Editing an antibody Fv against a Bacillus CdiA-CT RNase A domain

The target was a CdiA-CT RNase A domain-containing protein from Bacillus, possibly just one domain of the full protein. The site spanned a helical surface and neighboring strands and loops, with a mix of hydrophobic and charged side chains.

Target sequence: MKRHVGKTDEELSQRLKKDLKITGSSTFKDRATAEKVASEVLKDPKNIKKVEKWLSDPKSRPTLALRYKGNGDVLGRSIERGSNTAEDVTNAKIVLKKGKDGEYILTGYPIK

Starting Fv: VH: EVQLQESGPSLVKPSQTLSLTCSVTGDYDKSSSVSWIRKFPGNKLEYMGYIFFEVYALYHPSLKSRISITRDTSKNQHYLQLSSVTTEDTATYYCANKGLDYWGEGTLVTVSA VL: DIVLTQSPATLSVTPGDSVSLSCRASQSVYDDLHWYQQKSHESPRLLIKYASTLLSGIPSRFSGSGSGTDFTLSINSVETEDFGMYFCQQSYAYIKTFGGGTKLEIK

A model of the two together, with the target as the first chain:
Amino acid sequence: MKRHVGKTDEELSQRLKKDLKITGSSTFKDRATAEKVASEVLKDPKNIKKVEKWLSDPKSRPTLALRYKGNGDVLGRSIERGSNTAEDVTNAKIVLKKGKDGEYILTGYPIK
Amino acid sequence: EVQLQESGPSLVKPSQTLSLTCSVTGDYDKSSSVSWIRKFPGNKLEYMGYIFFEVYALYHPSLKSRISITRDTSKNQHYLQLSSVTTEDTATYYCANKGLDYWGEGTLVTVSA
Amino acid sequence: DIVLTQSPATLSVTPGDSVSLSCRASQSVYDDLHWYQQKSHESPRLLIKYASTLLSGIPSRFSGSGSGTDFTLSINSVETEDFGMYFCQQSYAYIKTFGGGTKLEIK
């Protein structure tokens, strides 16, 4: 999650310029915020059921995205391709991946 | 390197709850996920379930109604609770890391009246 | 659950013999099959990961082969320290399962 923590608006814009395949660039404001979001997502019983279903299906996709619905507090900033300005964002995604030794958190980032 | 050690009572009465502790030392990354496995008399091994990142647990479906795996990150300890035990739960209980390449010494739990 | 069937249940040999232990899965587990040794009063010890990858520190007389449903652990020239139980284990399904084991014993 390092590429999505503590980035400035200029760094977000530079990532969009370097990687033409992404539709946006975002950052959590700090590591503590990112870790809290990940913990809250994984504590949610609805998400636990999604993870169990995903893992129990051998034909499921190798990744699972879990959405965090915030309470309005700012989690970080995001800039979309085609926009000149970053925006404060209050929601997030945490992405899990199946690994040979079990599932792990692949990435996480804040979203609108 | 990860070191794991099981502890808890060696004798439990039927219908009670079996409670075990796994104490983990060493490499922090490998200690963040612990599995529980048991070996029955007759050498049958059963994967019981695991906890990931203190809040995420997956259990064997046959045990789901009576098993709980939890973690105390401040002590780096993991806990197994198995309720409503019967003599068929007599086994040697192990904790192991995520990849099952580091195992504790195991602890024999006998369920007997 | 994916059932792993190990055969034979017991294999009696003289040190120096070469042996093969079989593990058959009830459905394909691809290469997600691992081999453990367990001696009396010890914990399982991982020997081979992913059908054929020998772990560091395991003697080269051990080897693994197979994929899909049929797997073999081979020991070339058995030594006295090799006697004990051998288990296969699959990690393809999220609920891991183990084989019933093969006891390797001195003749």

All structures and binding effects here were model predictions, and experiments might show something different. HC and LC mark the antibody's heavy and light chains, numbered sequentially along each chain rather than by an antibody scheme.

At the start, CDR-H2 lay against the target's helical surface and reached target E103. CDR-H3, CDR-L1 and CDR-L2 met the loop around target K100 and D101, while CDR-L3 touched target L55 and P58. Each trial edited the best design so far and was compared with it.

Trial 1, HC Y50D in CDR-H2, was predicted to impair binding. The tyrosine had rested against target E103 and hydrogen-bonded to it, whereas the variant could not be placed reliably. Aspartate is much shorter and would bring a negative charge toward that glutamate, either of which could explain the loss.

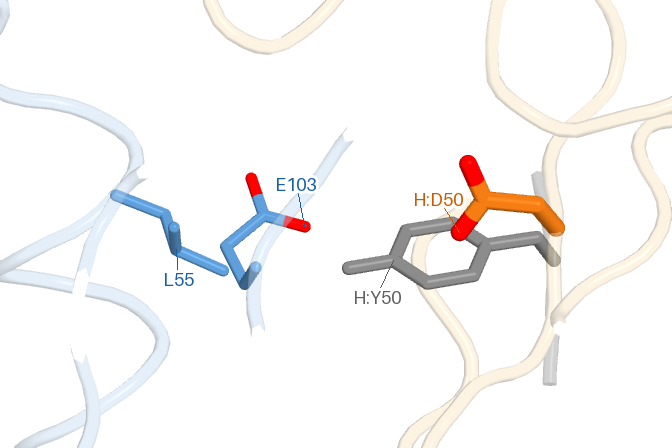
HC Y50D, with the old side chain in gray, the new one in orange, and target L55 and E103 in blue. Dashes in these pictures mark polar contacts in a single prediction; only those that persist from model to model count as bonds in the text.

Trial 2, HC S31L in CDR-H1, was favored by the calculation and carried forward. Neither serine nor leucine made a lasting contact with the target, so the contacts did not explain the gain.

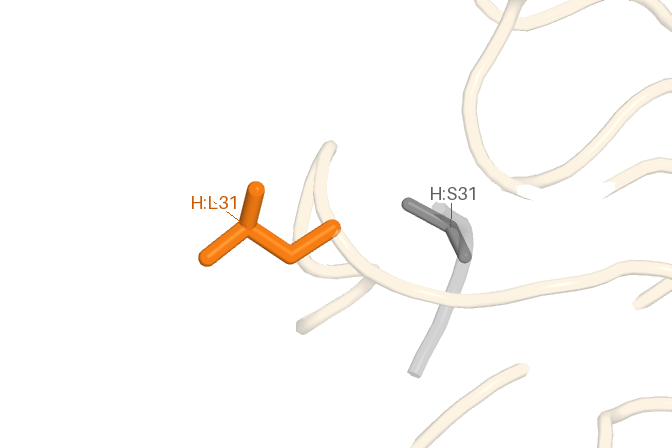
HC S31L, with the old binder laid onto the new pose and no target residue close enough to draw.

In trial 3, HC L58N in CDR-H2, computed binding went down sharply. Leucine had leaned on target E52 in the helix, and the asparagine variant had no dependable pose. A glutamate has a nonpolar stem beneath its charged tip, which leucine probably covered better than a small polar amide could.

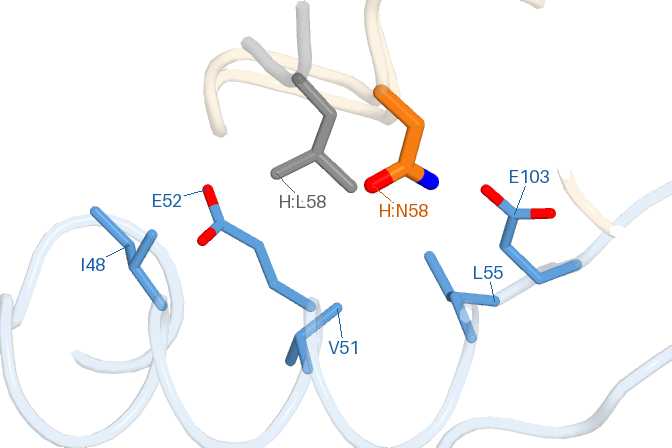
HC L58N with target I48, V51, E52, L55 and E103.

Trial 4, LC S91W in CDR-L3, was strongly disfavored by the calculation. Serine had only grazed target K100, and with tryptophan the arrangement of the complex became uncertain. A light contact need not mean spare room, and the bulky indole may have crowded the target loop or the antibody itself.

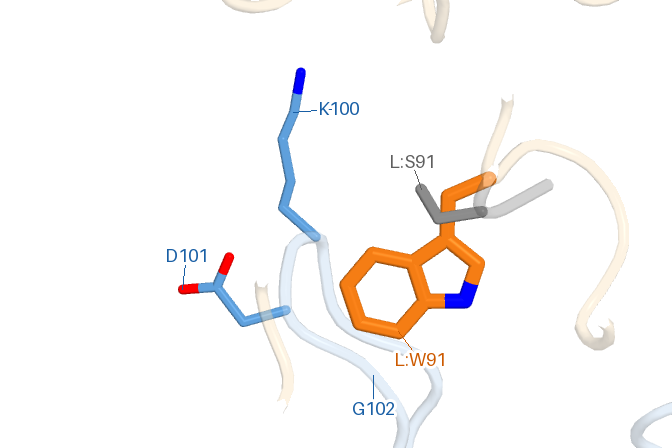
LC S91W with target K100, D101 and G102.

Trial 5, HC K98Y in CDR-H3, was predicted to be very harmful. Lysine had lain along target D101 and G102 and donated a hydrogen bond to the backbone of target E103. No trustworthy pose emerged for tyrosine. A flexible, positive side chain likely suited this acidic stretch far better than a rigid, neutral ring.

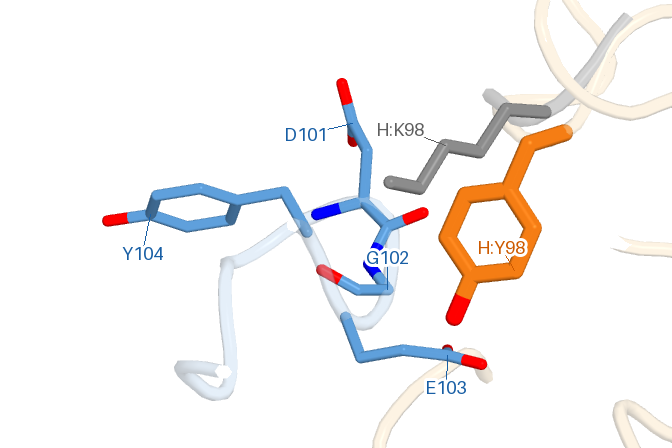
HC K98Y, with the variant laid onto the earlier design's pose, beside target D101, G102, E103 and Y104.

With trial 6, LC Y50I in CDR-L2, computed binding went down. Tyrosine had pressed against target K100 and hydrogen-bonded both to that residue's backbone and to target D101. The variant's placement was uncertain, but an isoleucine side chain can form neither bond, which plausibly accounted for the result.

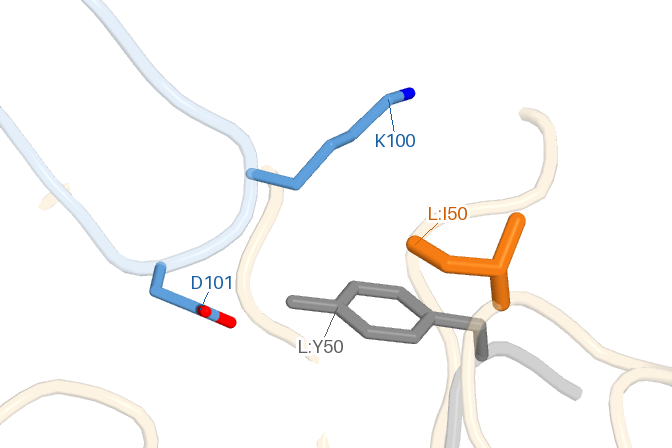
LC Y50I with target K100 and D101.

Trial 7, HC G99H in CDR-H3, was predicted to impair binding severely. Glycine had just brushed target D101, and the histidine variant gave no convincing complex. The loop may have needed glycine's small size or its unusual backbone freedom.

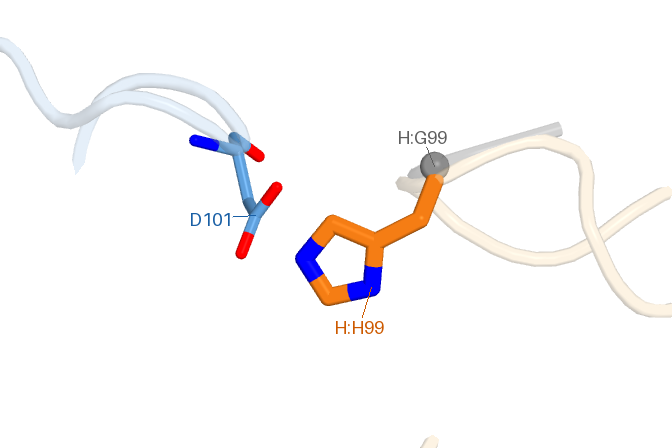
HC G99H with target D101.

Trial 8, LC K49R in the framework, was disfavored by the calculation. Lysine had formed a salt bridge with target D101, while the arginine variant could not be positioned with confidence. The charge was unchanged, so the larger guanidinium group may have fitted less well in this design.

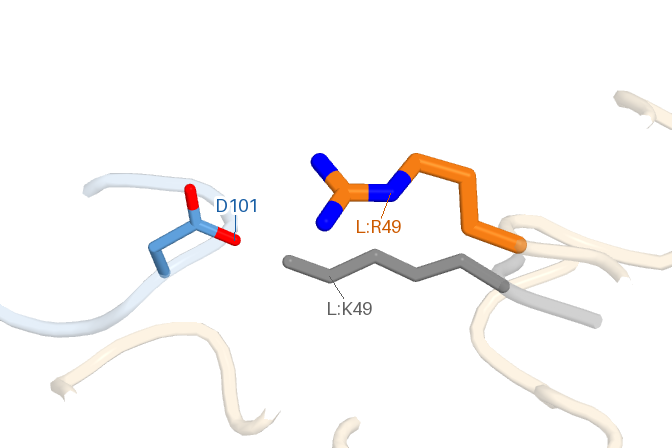
LC K49R with target D101.

Trial 9, LC Y94R in CDR-L3, was predicted to be harmful. Tyrosine had hydrogen-bonded to target E52 and covered target L55 and S56. Arginine instead formed a salt bridge with target E103, and the pose shifted. HC V55 gained target I48 but lost S39, HC Y56 gained target L55, and HC F52 lost target L42 and I105. The new charge pair apparently did not repay what was given up.

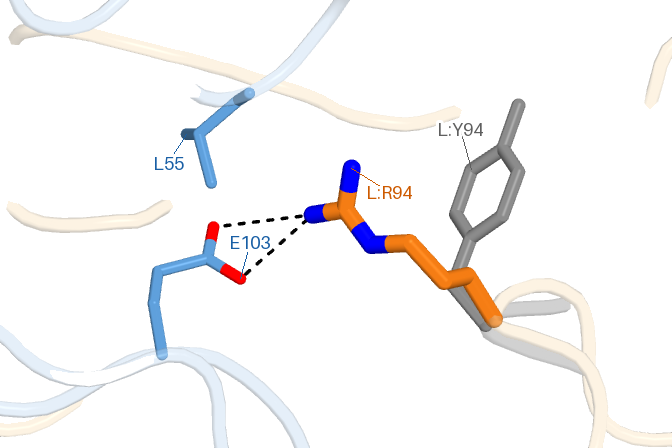
LC Y94R, with the old binder laid onto the new pose, beside target L55 and E103.

In trial 10, LC D32E in CDR-L1, computed binding fell. Aspartate had made a salt bridge with target K100, and the glutamate variant lacked a reliable pose. One extra methylene may have put the same charge in a less useful place.

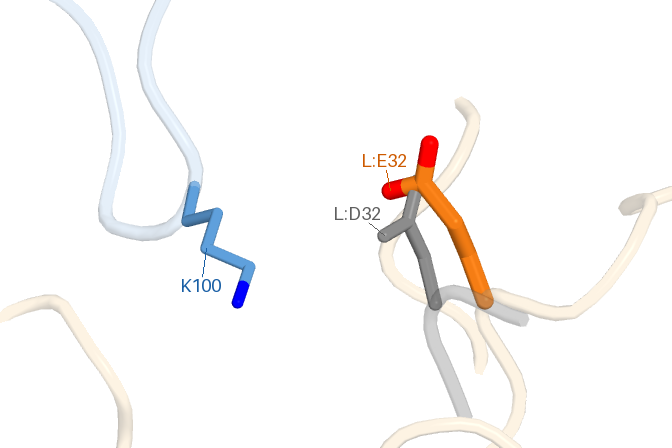
LC D32E with target K100.

Trial 11, HC S32D in CDR-H1, was predicted to improve binding greatly, and it joined HC S31L in the best design so far. Serine had made no persistent target contact, and aspartate only skimmed target E103. Such a marginal contact between two acids did not explain the gain, though an indirect effect on the antibody's loops was possible.

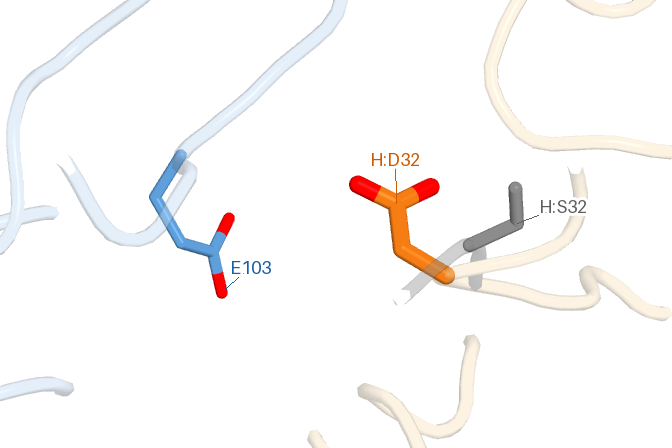
HC S32D with target E103.

Trial 12, HC D101E in CDR-H3, was heavily disfavored by the calculation. Neither acid held a contact with the target, so the interface offered no direct explanation. The shorter aspartate may have helped support the shape of CDR-H3.

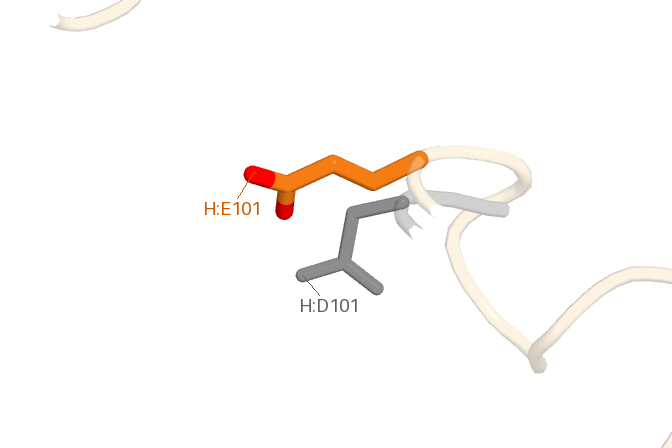
HC D101E, with no target residue near enough to show.

With trial 13, LC A93M in CDR-L3, computed binding went up, and the edit was kept. Alanine had not engaged the target consistently, but methionine reached target S56 and P58, and neighboring LC Y94 added packing against target E52. The long, flexible, nonpolar side chain probably covered surface at the end of the helix that alanine could not reach.

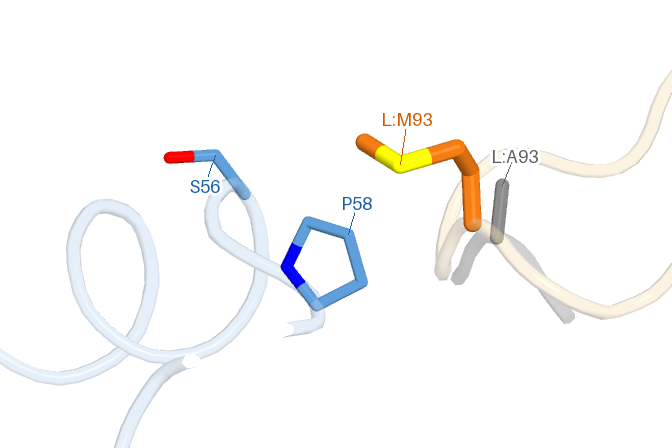
LC A93M with target S56 and P58.

Trial 14, LC Y94S in CDR-L3, was predicted to be very harmful. Tyrosine's hydrogen bond to target E52 and its packing against target E52, L55 and S56 gave way to a hydrogen bond to the backbone of target L55. HC F52 moved from target L96, Y104 and I105 to V51 and L55, and HC F53 picked up target L42. Together with the arginine result, this suggested that the tyrosine both covered the helix and helped seat the heavy chain.

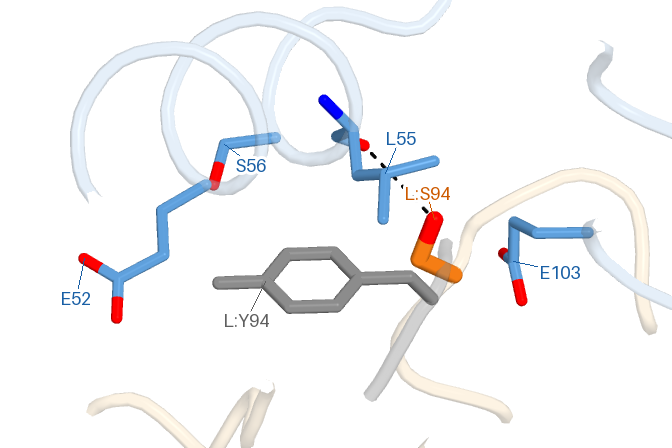
LC Y94S with target E52, L55, S56 and E103.

In trial 15, HC Y56I in CDR-H2, computed binding dropped steeply. Tyrosine had contacted target L42, I48 and V51 while hydrogen-bonding to target E103, and isoleucine retained only L42. LC Y94 gained a hydrogen bond to target S56, but HC F52 lost target L96, Y104 and I105. Hydrophobicity alone seemed insufficient without the ring's reach and its hydroxyl.

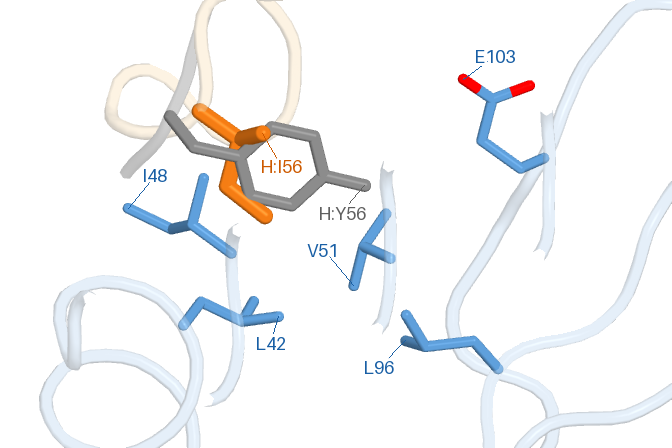
HC Y56I with target L42, I48, V51, L96 and E103.

Trial 16, HC S33A in CDR-H1, was predicted to be harmless but brought no clear gain and was not kept. Neither residue had a stable target contact. HC F52 lost its packing against target L96, as did LC Y94 against target E52, apparently at little cost.

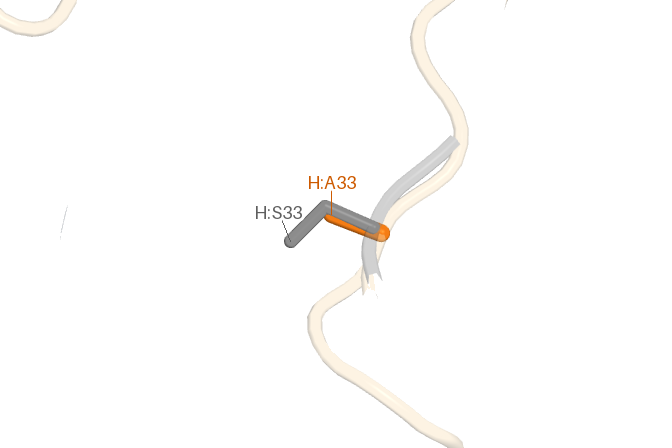
HC S33A, with no target residue close enough to draw.

Trial 17, HC V55D in CDR-H2, was predicted to impair binding greatly. Valine had nestled against target S39, L42 and K43, and the aspartate variant had no credible placement. Despite the nearby lysine, the cost of partly burying a carboxylate against leucine probably outweighed any charge attraction.

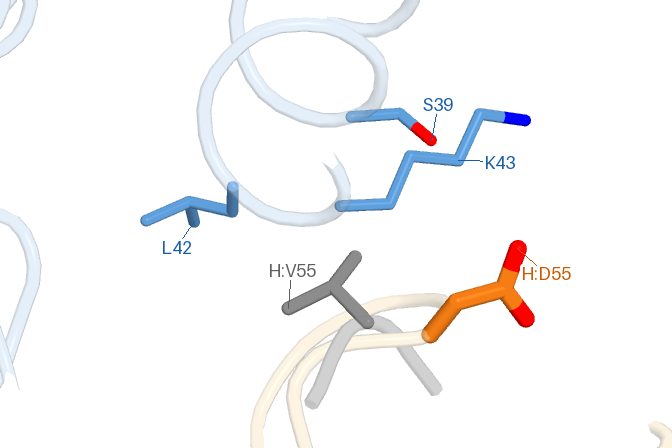
HC V55D with target S39, L42 and K43.

Trial 18, LC K49R again, left computed binding about the same, and lysine was retained. This time arginine preserved the salt bridge with target D101. The design had acquired HC S32D and LC A93M since trial 8, so tolerance for arginine seemed to depend on the background, although neither edit could be singled out.

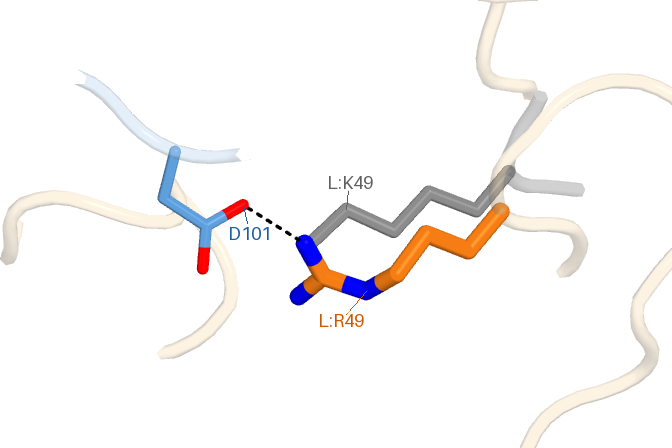
LC K49R beside target D101.

The best design overall came from trial 13 and carried HC S31L, HC S32D and LC A93M. The calculation strongly favored it over the start, and its interface was predicted with confidence.

Final Fv: VH: EVQLQESGPSLVKPSQTLSLTCSVTGDYDKLDSVSWIRKFPGNKLEYMGYIFFEVYALYHPSLKSRISITRDTSKNQHYLQLSSVTTEDTATYYCANKGLDYWGEGTLVTVSA VL: DIVLTQSPATLSVTPGDSVSLSCRASQSVYDDLHWYQQKSHESPRLLIKYASTLLSGIPSRFSGSGSGTDFTLSINSVETEDFGMYFCQQSYMYIKTFGGGTKLEIK

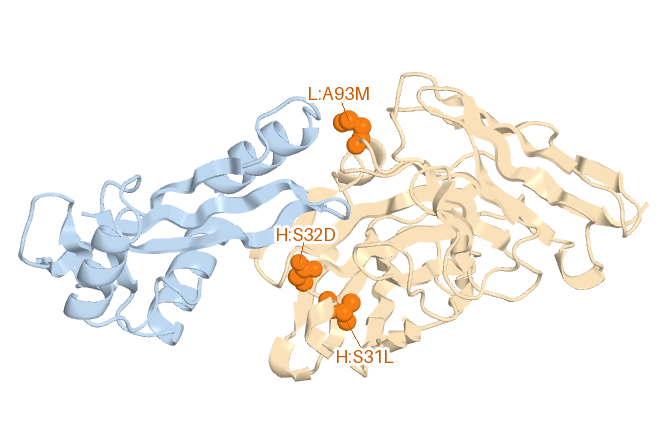
The whole final complex, with the target in pale blue, the binder in pale orange, and the side chains from HC S31L, HC S32D and LC A93M as orange spheres.

Along the target's helical surface, the predictions favored nonpolar side chains and tyrosines: HC V55 against target L42, HC L58 against target E52, HC Y56 across target L42, I48 and V51, and LC Y94 over target E52, L55 and S56. LC M93 extended that cover to target P58. HC F52 and F53 lay on the strands around target I105, HC K64 paired with target E52, LC Y30 hydrogen-bonded to target K59, and LC Y92 touched target P58, but those positions were never edited.

Around target D101 and E103, the predictions favored hydrogen-bonding tyrosines at HC 50, HC 56 and LC 50, lysine at HC 98, and a positive charge at LC 49, where lysine was the safer choice. Aspartate was preferred to glutamate at LC 32, although the starting salt bridges from LC D31 and D32 to target K100 were absent from the final interface. HC L31, D32 and D101 were also favored, despite little or no target contact.

The changes to avoid, by these predictions, were bulky residues at LC 91 and HC 99, polar or charged replacements for the aliphatic contacts, and trading away an interface tyrosine, even for a new salt bridge.